# Swapping side chains in a minibinder against threonine synthase

Our target was bacterial threonine synthase, possibly a single domain of it.

Target sequence: MKLVLCLHCQDLFNLALEEKSCRCGLTKGKYINQLHAIYSGEHAMPLGFANSSLIKAIQNQPKEGLGETFTAFIIPRECATFVKED

Starting binder: GPDFTLQDVRDLIRNSPMSFRVPEKATKMLADLVKSGEITKEQAKEVVRELLQAVRKSKEPEQLKWEFDDAIMVYFGKDANELLLIIAQ

The predicted pose of the binder on its target:
């Protein structure tokens, strides 16, 4: 799952084929095809959730406490499938 | 319906150099075959296991695994969970 965090307004949103904008409008992103995504904005922080890790954590939730962890990635500036559009 | 078969998906996995394009294309083709009713859920799971093995043997297994589970979510949507659990094991 590809996501973008706006560091200005703290909105975190997943991407779709239709362009999404954060609450403040400064950060935007979309899938341009089913594998590649683009994002823009001076405050944009691209992330990835490992979907298999996330679903495993959801299924193994304890009855109480902080819950299970899952894997997420902070996406570096150089990423072949998630590209910053300046 | 799709103009390709389940064997075409398996051939793509087996005969192509592993790159991020292989999990994406194979997953899309697989989802199209399931949506059309041409393959069963169990046949789709077998191919997902085969693709996962090919990803694990690649030069970048963690990056390609992430691209693979991203493609599963994108193309299978609401039906992705069982396939994601296979990838998680």
């Amino acid at each position: 799952m590809k996501l973008v965090l706006c560091l200005h307004c703290q909105d975190l949103f997943n991407l779709a084929l239709e362009e999404k904008s954060c609450r403040c409008g400064l950060t935007k992103g979309k899938y341009i095809n089913q594998l590649h995504a683009i994002y823009s904005g001076e405050h944009a922080m691209p992330l990835g959730f490992a979907n298999s890790s996330l679903i495993k954590a959801i299924q193994n939730q304890p009855k109480e406490g902080l819950g299970e962890t899952f894997t997420a990635f902070i996406i570096p500036r150089e990423c072949a499938t998630f590209v910053k559009e300046d | 319906g799709p103009d390709f078969t389940l064997q075409d998906v398996r051939d793509l996995i087996r005969n192509s150099p592993m790159s991020f394009r292989v999990p994406e294309k194979a997953t899309k083709m697989l989802a199209d075959l399931v949506k059309s009713g041409e393959i069963t859920k169990e046949q789709a799971k077998e191919v997902v296991r085969e693709l996962l093995q090919a990803v694990r043997k690649s030069k970048e297994p963690e990056q390609l695994k992430w691209e693979f589970d991203d493609a599963i979510m994108v193309y299978f949507g609401k039906d992705a969970n069982e396939l994601l659990l296979i990838i998680a094991q």

The effects on binding described here are plausible, but they and the structures were predicted, not measured.

## 1. A31G/E62R

We began with A31G/E62R, which was predicted to improve binding. In the binder's fourth helix, E62 had made no lasting contact, whereas the arginine lay against target F73. Arginine's flat, charged tip suits an aromatic ring, so this may explain the gain. Position 31, in helix 2, stayed off the target, though an indirect contribution was possible. This variant became the parent, the design on which the next swaps were made.

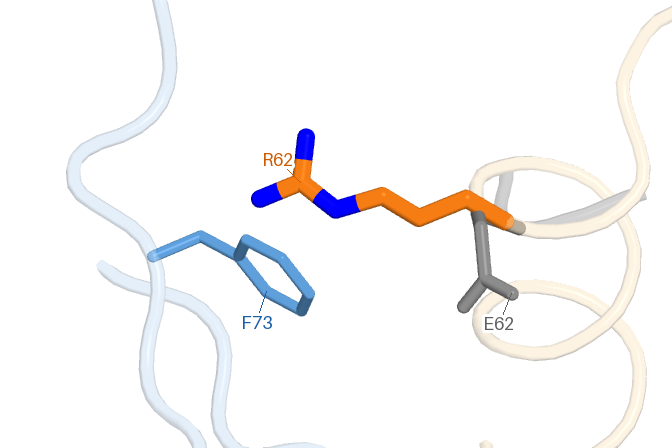
E62R beside target F73, with the old side chain gray, the new one orange and the target blue. Each close-up shows one of several predicted models, with close polar atoms joined by dashes; the description keeps to bonds found in a majority of the models.

## 2. V22I/M73L

With V22I/M73L, predicted affinity was lower. Binder M73, in helix 4, had rested against target N51, while V22 in helix 2 had no regular partner. The variant could not be placed reliably on the target, so there were no new contacts to tell us which swap was responsible. The parent stayed.

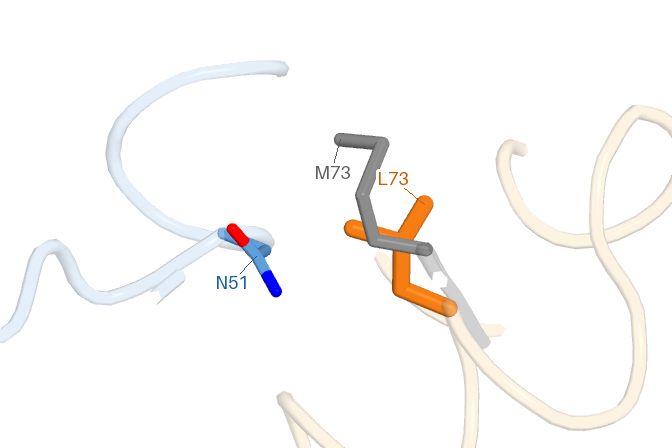
M73L near target N51.

## 3. R62V/D70Y

Next came R62V/D70Y, predicted to weaken binding sharply. D70 in helix 4 had formed a salt bridge with target K2, hydrogen-bonded to the backbone of M1 and touched L35. Tyrosine brought bulk without the negative charge, and valine probably lacked R62's reach toward target F73. Either could have hurt, but no dependable complex emerged, and neither swap was kept.

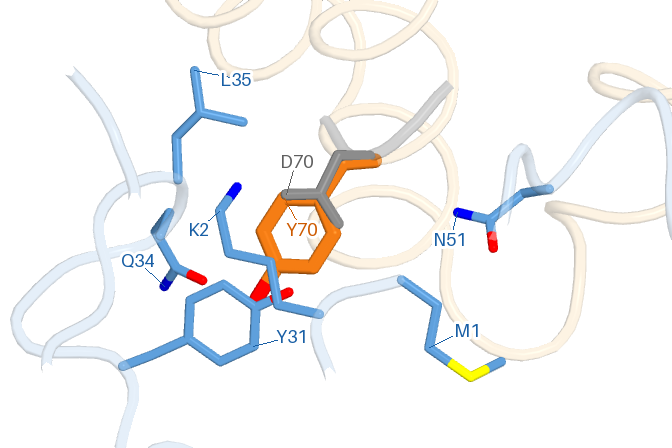
D70Y laid onto the parent's pose, among target M1, K2, Y31, Q34, L35 and N51.

## 4. P23V/A71I

P23V/A71I was predicted to boost binding. In helix 4, the small A71 had only grazed target L35, and isoleucine packed properly against it. Binder F20 also reached that leucine, and binder E67 gained a salt bridge to target K2. Position 23 remained out of contact, although replacing proline may have steadied helix 2. We could not divide the credit, and both swaps went into the new parent.

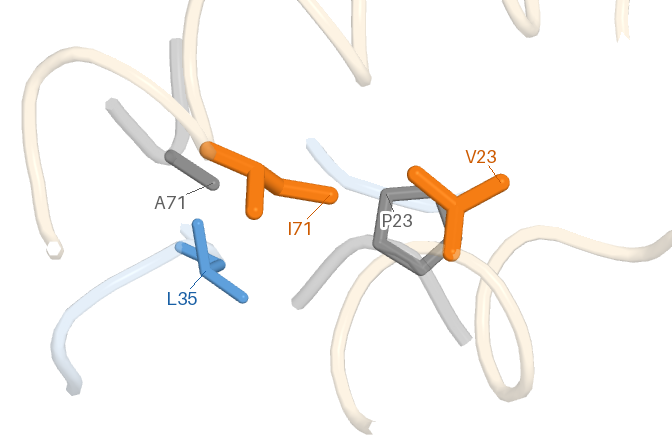
A71I and P23V, shown with target L35.

## 5. W66Y/I71L

Two swaps in helix 4, W66Y/I71L, left predicted affinity about the same. W66 had nestled against target K2, G48, F73 and I75 and hydrogen-bonded to the backbone of F49. Tyrosine kept much of that packing, exchanging I75 for F49, and bonded to the backbone of M1 instead.

L71 merely brushed target Q34 and L35. Binder F20 and E24 also let go of L35, and F20 left target H36. In return, binder E67 met target L35, D70 hydrogen-bonded to target Y31, and Y75 touched target Q34. The trades apparently balanced, and the parent was retained.

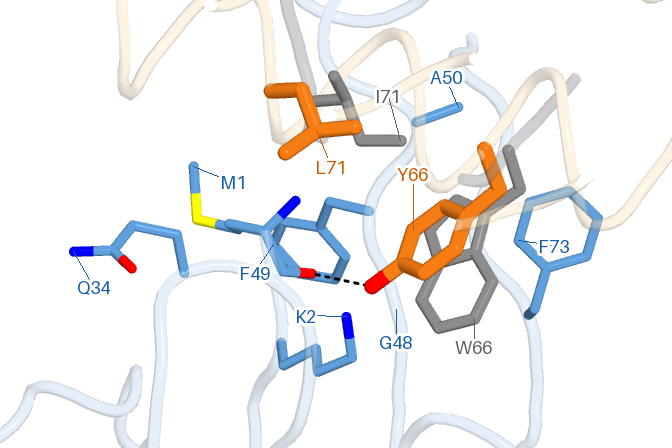
W66Y/I71L with target M1, K2, Q34, G48, F49, A50 and F73.

## 6. D69M/A88N

Predicted affinity was far lower for D69M/A88N. In helix 4, D69 had hydrogen-bonded with target N51 and S52, including their backbone. They sit at the start of a helix, where exposed amides welcome a carboxylate, and methionine would be a poor substitute. A88 in helix 5 had fitted against target S52 and K56, possibly with little room for asparagine. Without a trustworthy pose, both ideas remained inferences, and the pair was dropped.

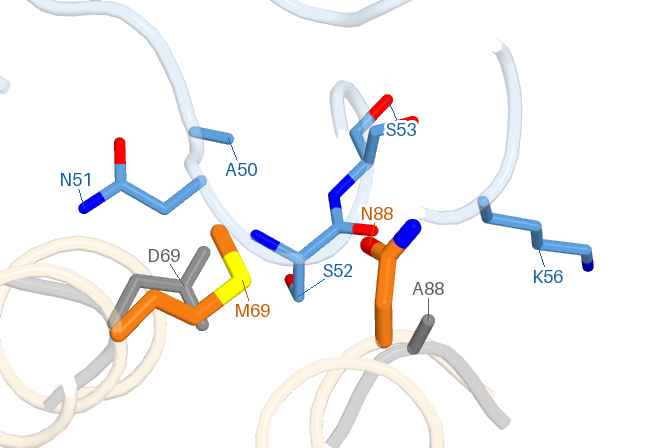
D69M/A88N overlaid on the parent's pose, with target A50, N51, S52, S53 and K56.

## 7. D70H/N81M

D70H/N81M was predicted to impair binding severely. It replaced the aspartate that had engaged target M1 and K2, along with a helix 5 asparagine that had leaned on target I55. The new arrangement was uncertain, and the parent stood. As with D70Y, losing the charge opposite K2 was a reasonable suspect, though each time another swap came along.

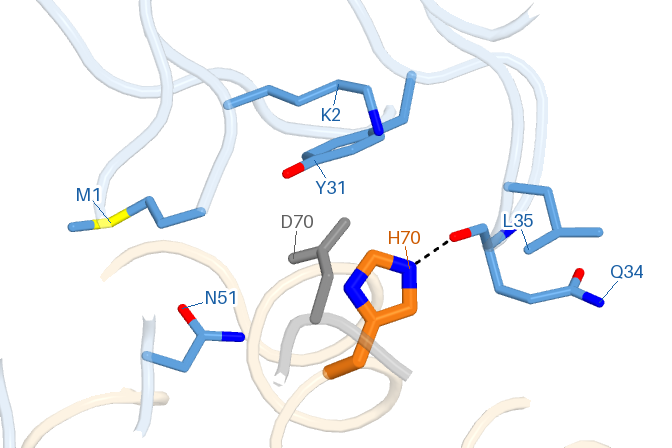
D70H amid target M1, K2, Y31, Q34, L35 and N51.

## 8. Q63Y/I87K

The pair Q63Y/I87K was predicted to diminish binding. In helix 4, tyrosine packed against target C79, which Q63 had hardly reached. Binder W66 also gained C79, and binder K65 hydrogen-bonded to target S52.

So where was the cost? In helix 5, I87 had rested on target S52, whereas lysine put a positive charge near target K56. Binder F20 also lost target H36, E67 lost its bridge to target K2, and D69 stopped packing against S52. Repulsion and these losses may have outweighed the gains, and the variant was set aside.

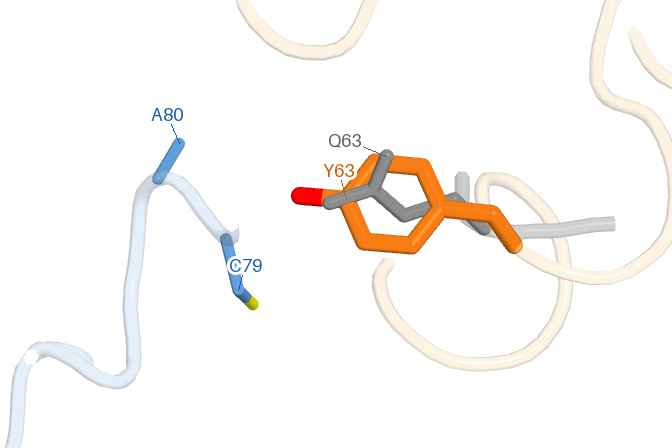
Q63Y beside target C79 and A80.

## 9. W66I/E67I

For the neighboring swaps W66I/E67I, predicted affinity was much lower. Binder W66 had covered the target patch around G48, F73 and I75, while E67 had paired with target K2 and hydrogen-bonded to T81. Isoleucine offers no ring, charge or side-chain hydrogen bond, which probably left helix 4 poorly anchored. No convincing placement was found, and we stayed with the parent.

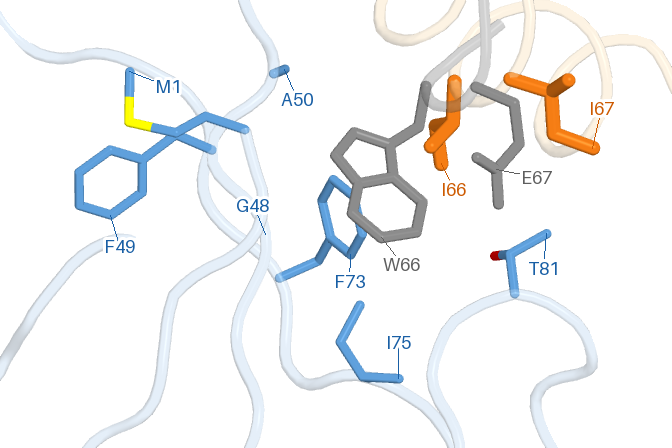
W66I/E67I with target M1, G48, F49, A50, F73, I75 and T81.

## 10. W66F/L84S

W66F/L84S was predicted to weaken binding greatly. Phenylalanine held on to target G48 and F73 but lost K2, I75 and the backbone bond to F49. Recall that tyrosine had found a replacement bond, which suggested that a ring alone might be insufficient. Meanwhile, in helix 5, L84 had spanned target N51, S52 and I55, and serine reached only S52. Both sites gave something up, and neither swap went forward.

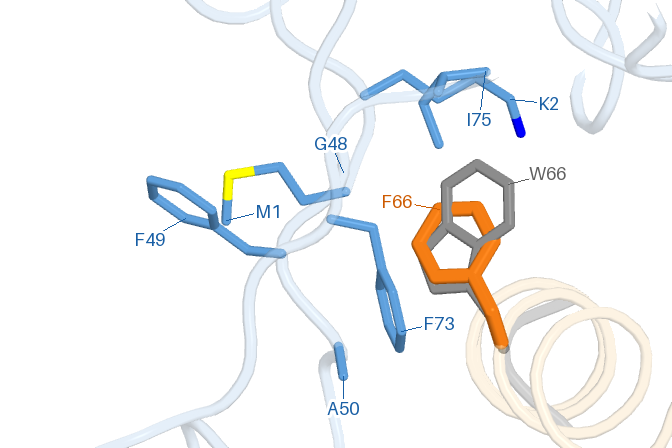
W66F against target M1, K2, G48, F49, A50, F73 and I75.

## 11. E67H/I87H

Introducing histidines through E67H/I87H was predicted to diminish binding substantially. Binder E67 had engaged target K2 and T81, and I87 had touched target S52. A mostly neutral ring would struggle to replace glutamate's salt bridge, and it also differs from isoleucine in shape and polarity. The modelled complex was too uncertain to check either explanation, and the parent remained.

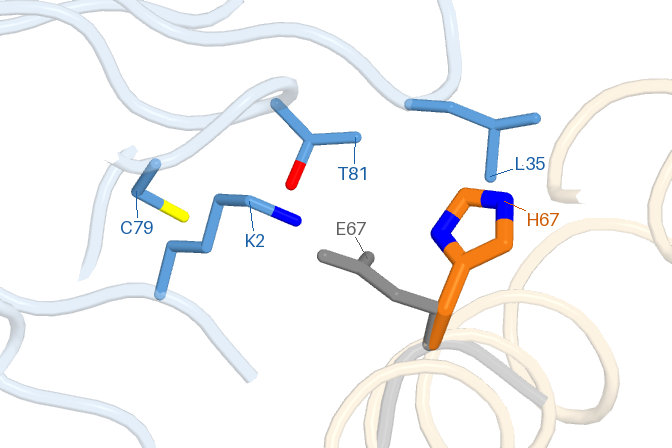
E67H superimposed on the parent's pose, near target K2, L35, C79 and T81.

## 12. E67N/I87N

At the same positions, E67N/I87N gave far lower predicted affinity too. Asparagine is uncharged and shorter than glutamate, so it may have fallen short of target K2 and T81. At binder position 87, it removed a nonpolar surface from beside target S52. Again there was no reliable pose, and because the positions changed together, we could not separate their effects. The variant was discarded.

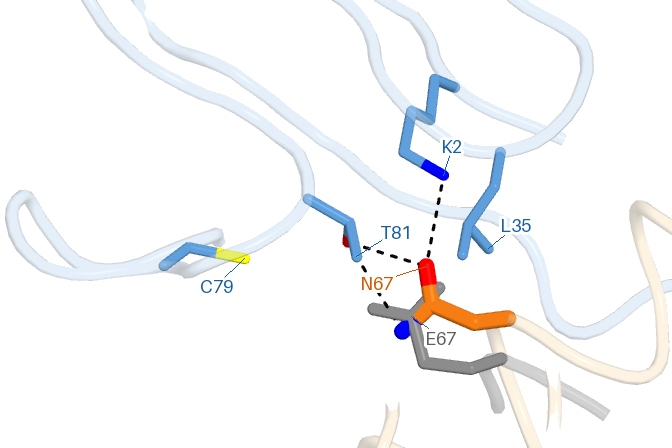
E67N with target K2, L35, C79 and T81.

## 13. S36A/E60N

S36A/E60N was predicted to strengthen binding. Neither binder position touched the target consistently, before or after, so contacts did not explain the result. Alanine may have favored helix 2, or asparagine may have suited the loop at position 60, but those were only possibilities. This variant became the parent.

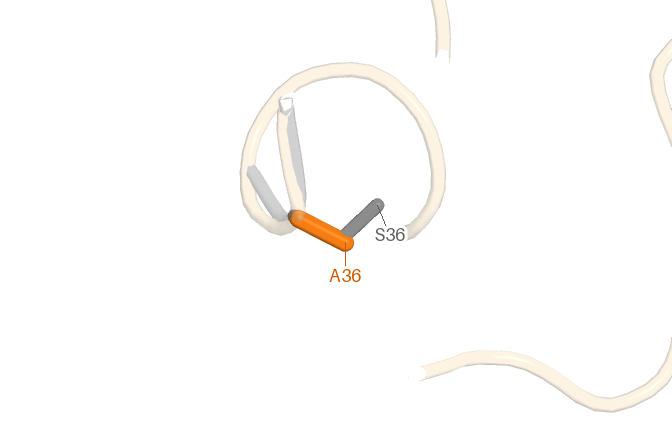
S36A with the old binder laid onto the new pose and no target residue close enough to draw.

## 14. E24Y/W66H

Then came E24Y/W66H, predicted to impair binding heavily. In helix 2, tyrosine lay against target L35, as E24 had. Histidine, however, kept only target F73 from the tryptophan's partners and lost the backbone bond to F49. Binder D69 also gave up its packing on target N51 and its bond to that residue's backbone, and F20 left target H36. The smaller ring at 66 seemed the likelier cause, though it was not tested alone. The parent was unchanged.

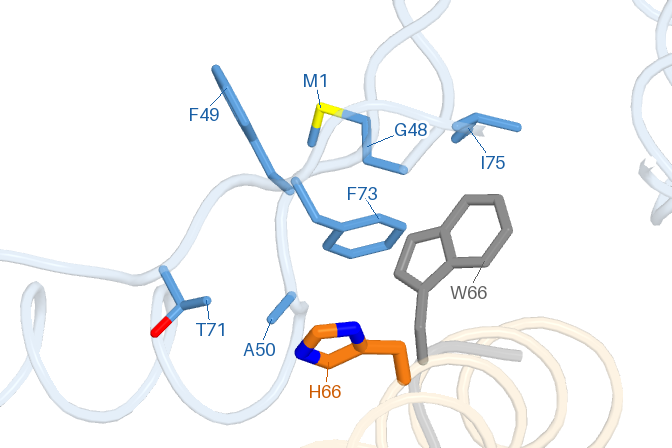
W66H among target M1, G48, F49, A50, T71, F73 and I75.

## 15. D69E/I86V

Predicted affinity was higher with D69E/I86V. Glutamate preserved the charge, packing and hydrogen bonds at target N51 and S52, and its own backbone bonded to N51, a contact seen earlier but absent from the parent. Binder M73 slipped off N51, and position 86 in helix 5 had no stable contact either way. The longer acid may have seated helix 4 more comfortably, though valine could have helped indirectly. Both swaps were carried forward.

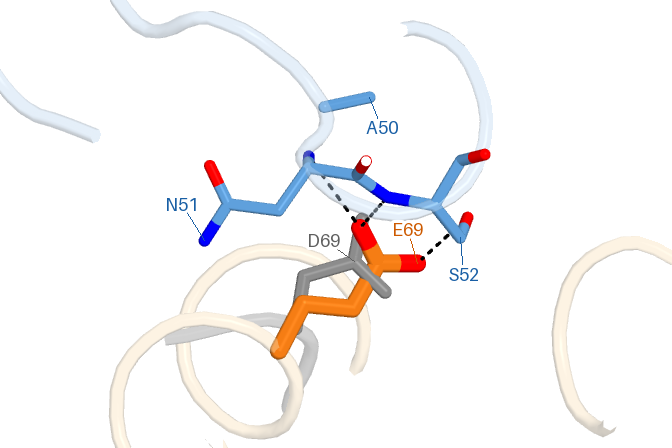
D69E beside target A50, N51 and S52.

## 16. F20Y/L85A

F20Y/L85A was predicted to weaken binding by a wide margin. From helix 2, F20 had touched target L35, H36 and T81, while tyrosine retained only T81. In helix 5, L85 had covered target I55 and Q59, but alanine just skimmed Q59. Binder V74 also lost target L35. New contacts from E67 to target L35 and from L84 to target I55 apparently could not offset the thinner packing, so the parent stayed.

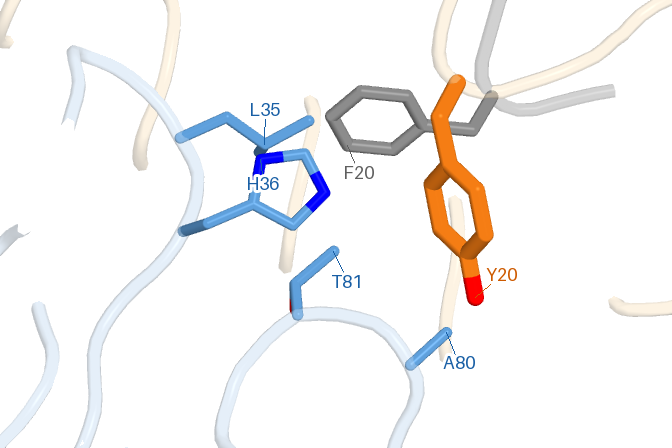
F20Y near target L35, H36, A80 and T81.

## 17. E69I/L84R

With E69I/L84R, predicted affinity was drastically lower. Both binder residues had sat against target N51 and S52. Isoleucine could not supply glutamate's side-chain hydrogen bonds, echoing D69M, and arginine brought length and charge where leucine had fitted. Either might have disrupted the site, but the variant had no credible pose to inspect, and it was not kept.

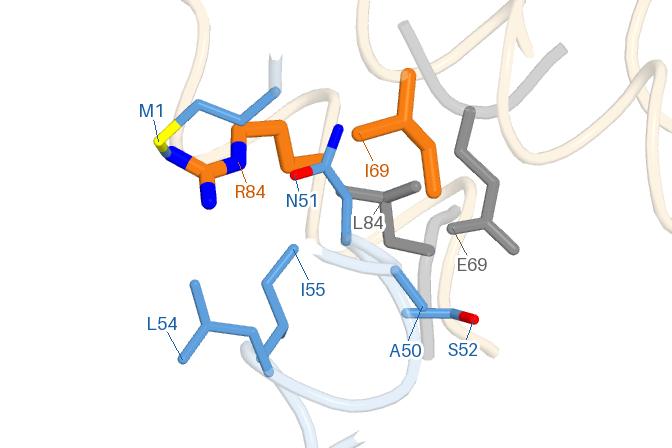
E69I/L84R with target M1, A50, N51, S52, L54 and I55.

## What the predictions favored

The best design was variant 15, carrying P23V/A31G/S36A/E60N/E62R/D69E/A71I/I86V. Its predicted affinity was far higher than the starting binder's, and its interface was modelled with confidence.

Final binder: GPDFTLQDVRDLIRNSPMSFRVVEKATKMLGDLVKAGEITKEQAKEVVRELLQAVRKSKNPRQLKWEFEDIIMVYFGKDANELLLVIAQ

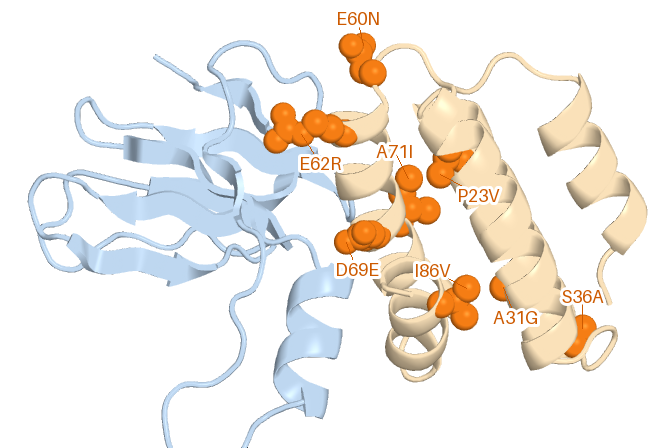
The whole final complex, with the target pale blue, the binder pale orange and side chains that differ from the start as orange spheres.

So what did this target want? Because swaps came in pairs, our answers remained inferences. In binder helix 4, the predictions favored a large aromatic at 66 that could cover target G48 and F73 and hydrogen-bond to the backbone, as tryptophan and tyrosine did. Around it they favored acids: E67 at target T81, D70 at target M1 and K2, and a carboxylate at 69, perhaps preferably glutamate, at target N51 and S52. Binder R62 was retained, but its contact with target F73 did not persist.

On the flanks, they mostly favored nonpolar packing. Binder F20, I71 and V74 gathered around target L35, joined by E24. Binder L84, L85, I87 and the small A88, together with N81, lined the target helix from N51 to Q59.

The changes to avoid, by these predictions, were removing the central acids, shrinking residue 66 or taking away its hydrogen bond, trimming the leucines at 84 and 85, and placing a positive charge beside target K56.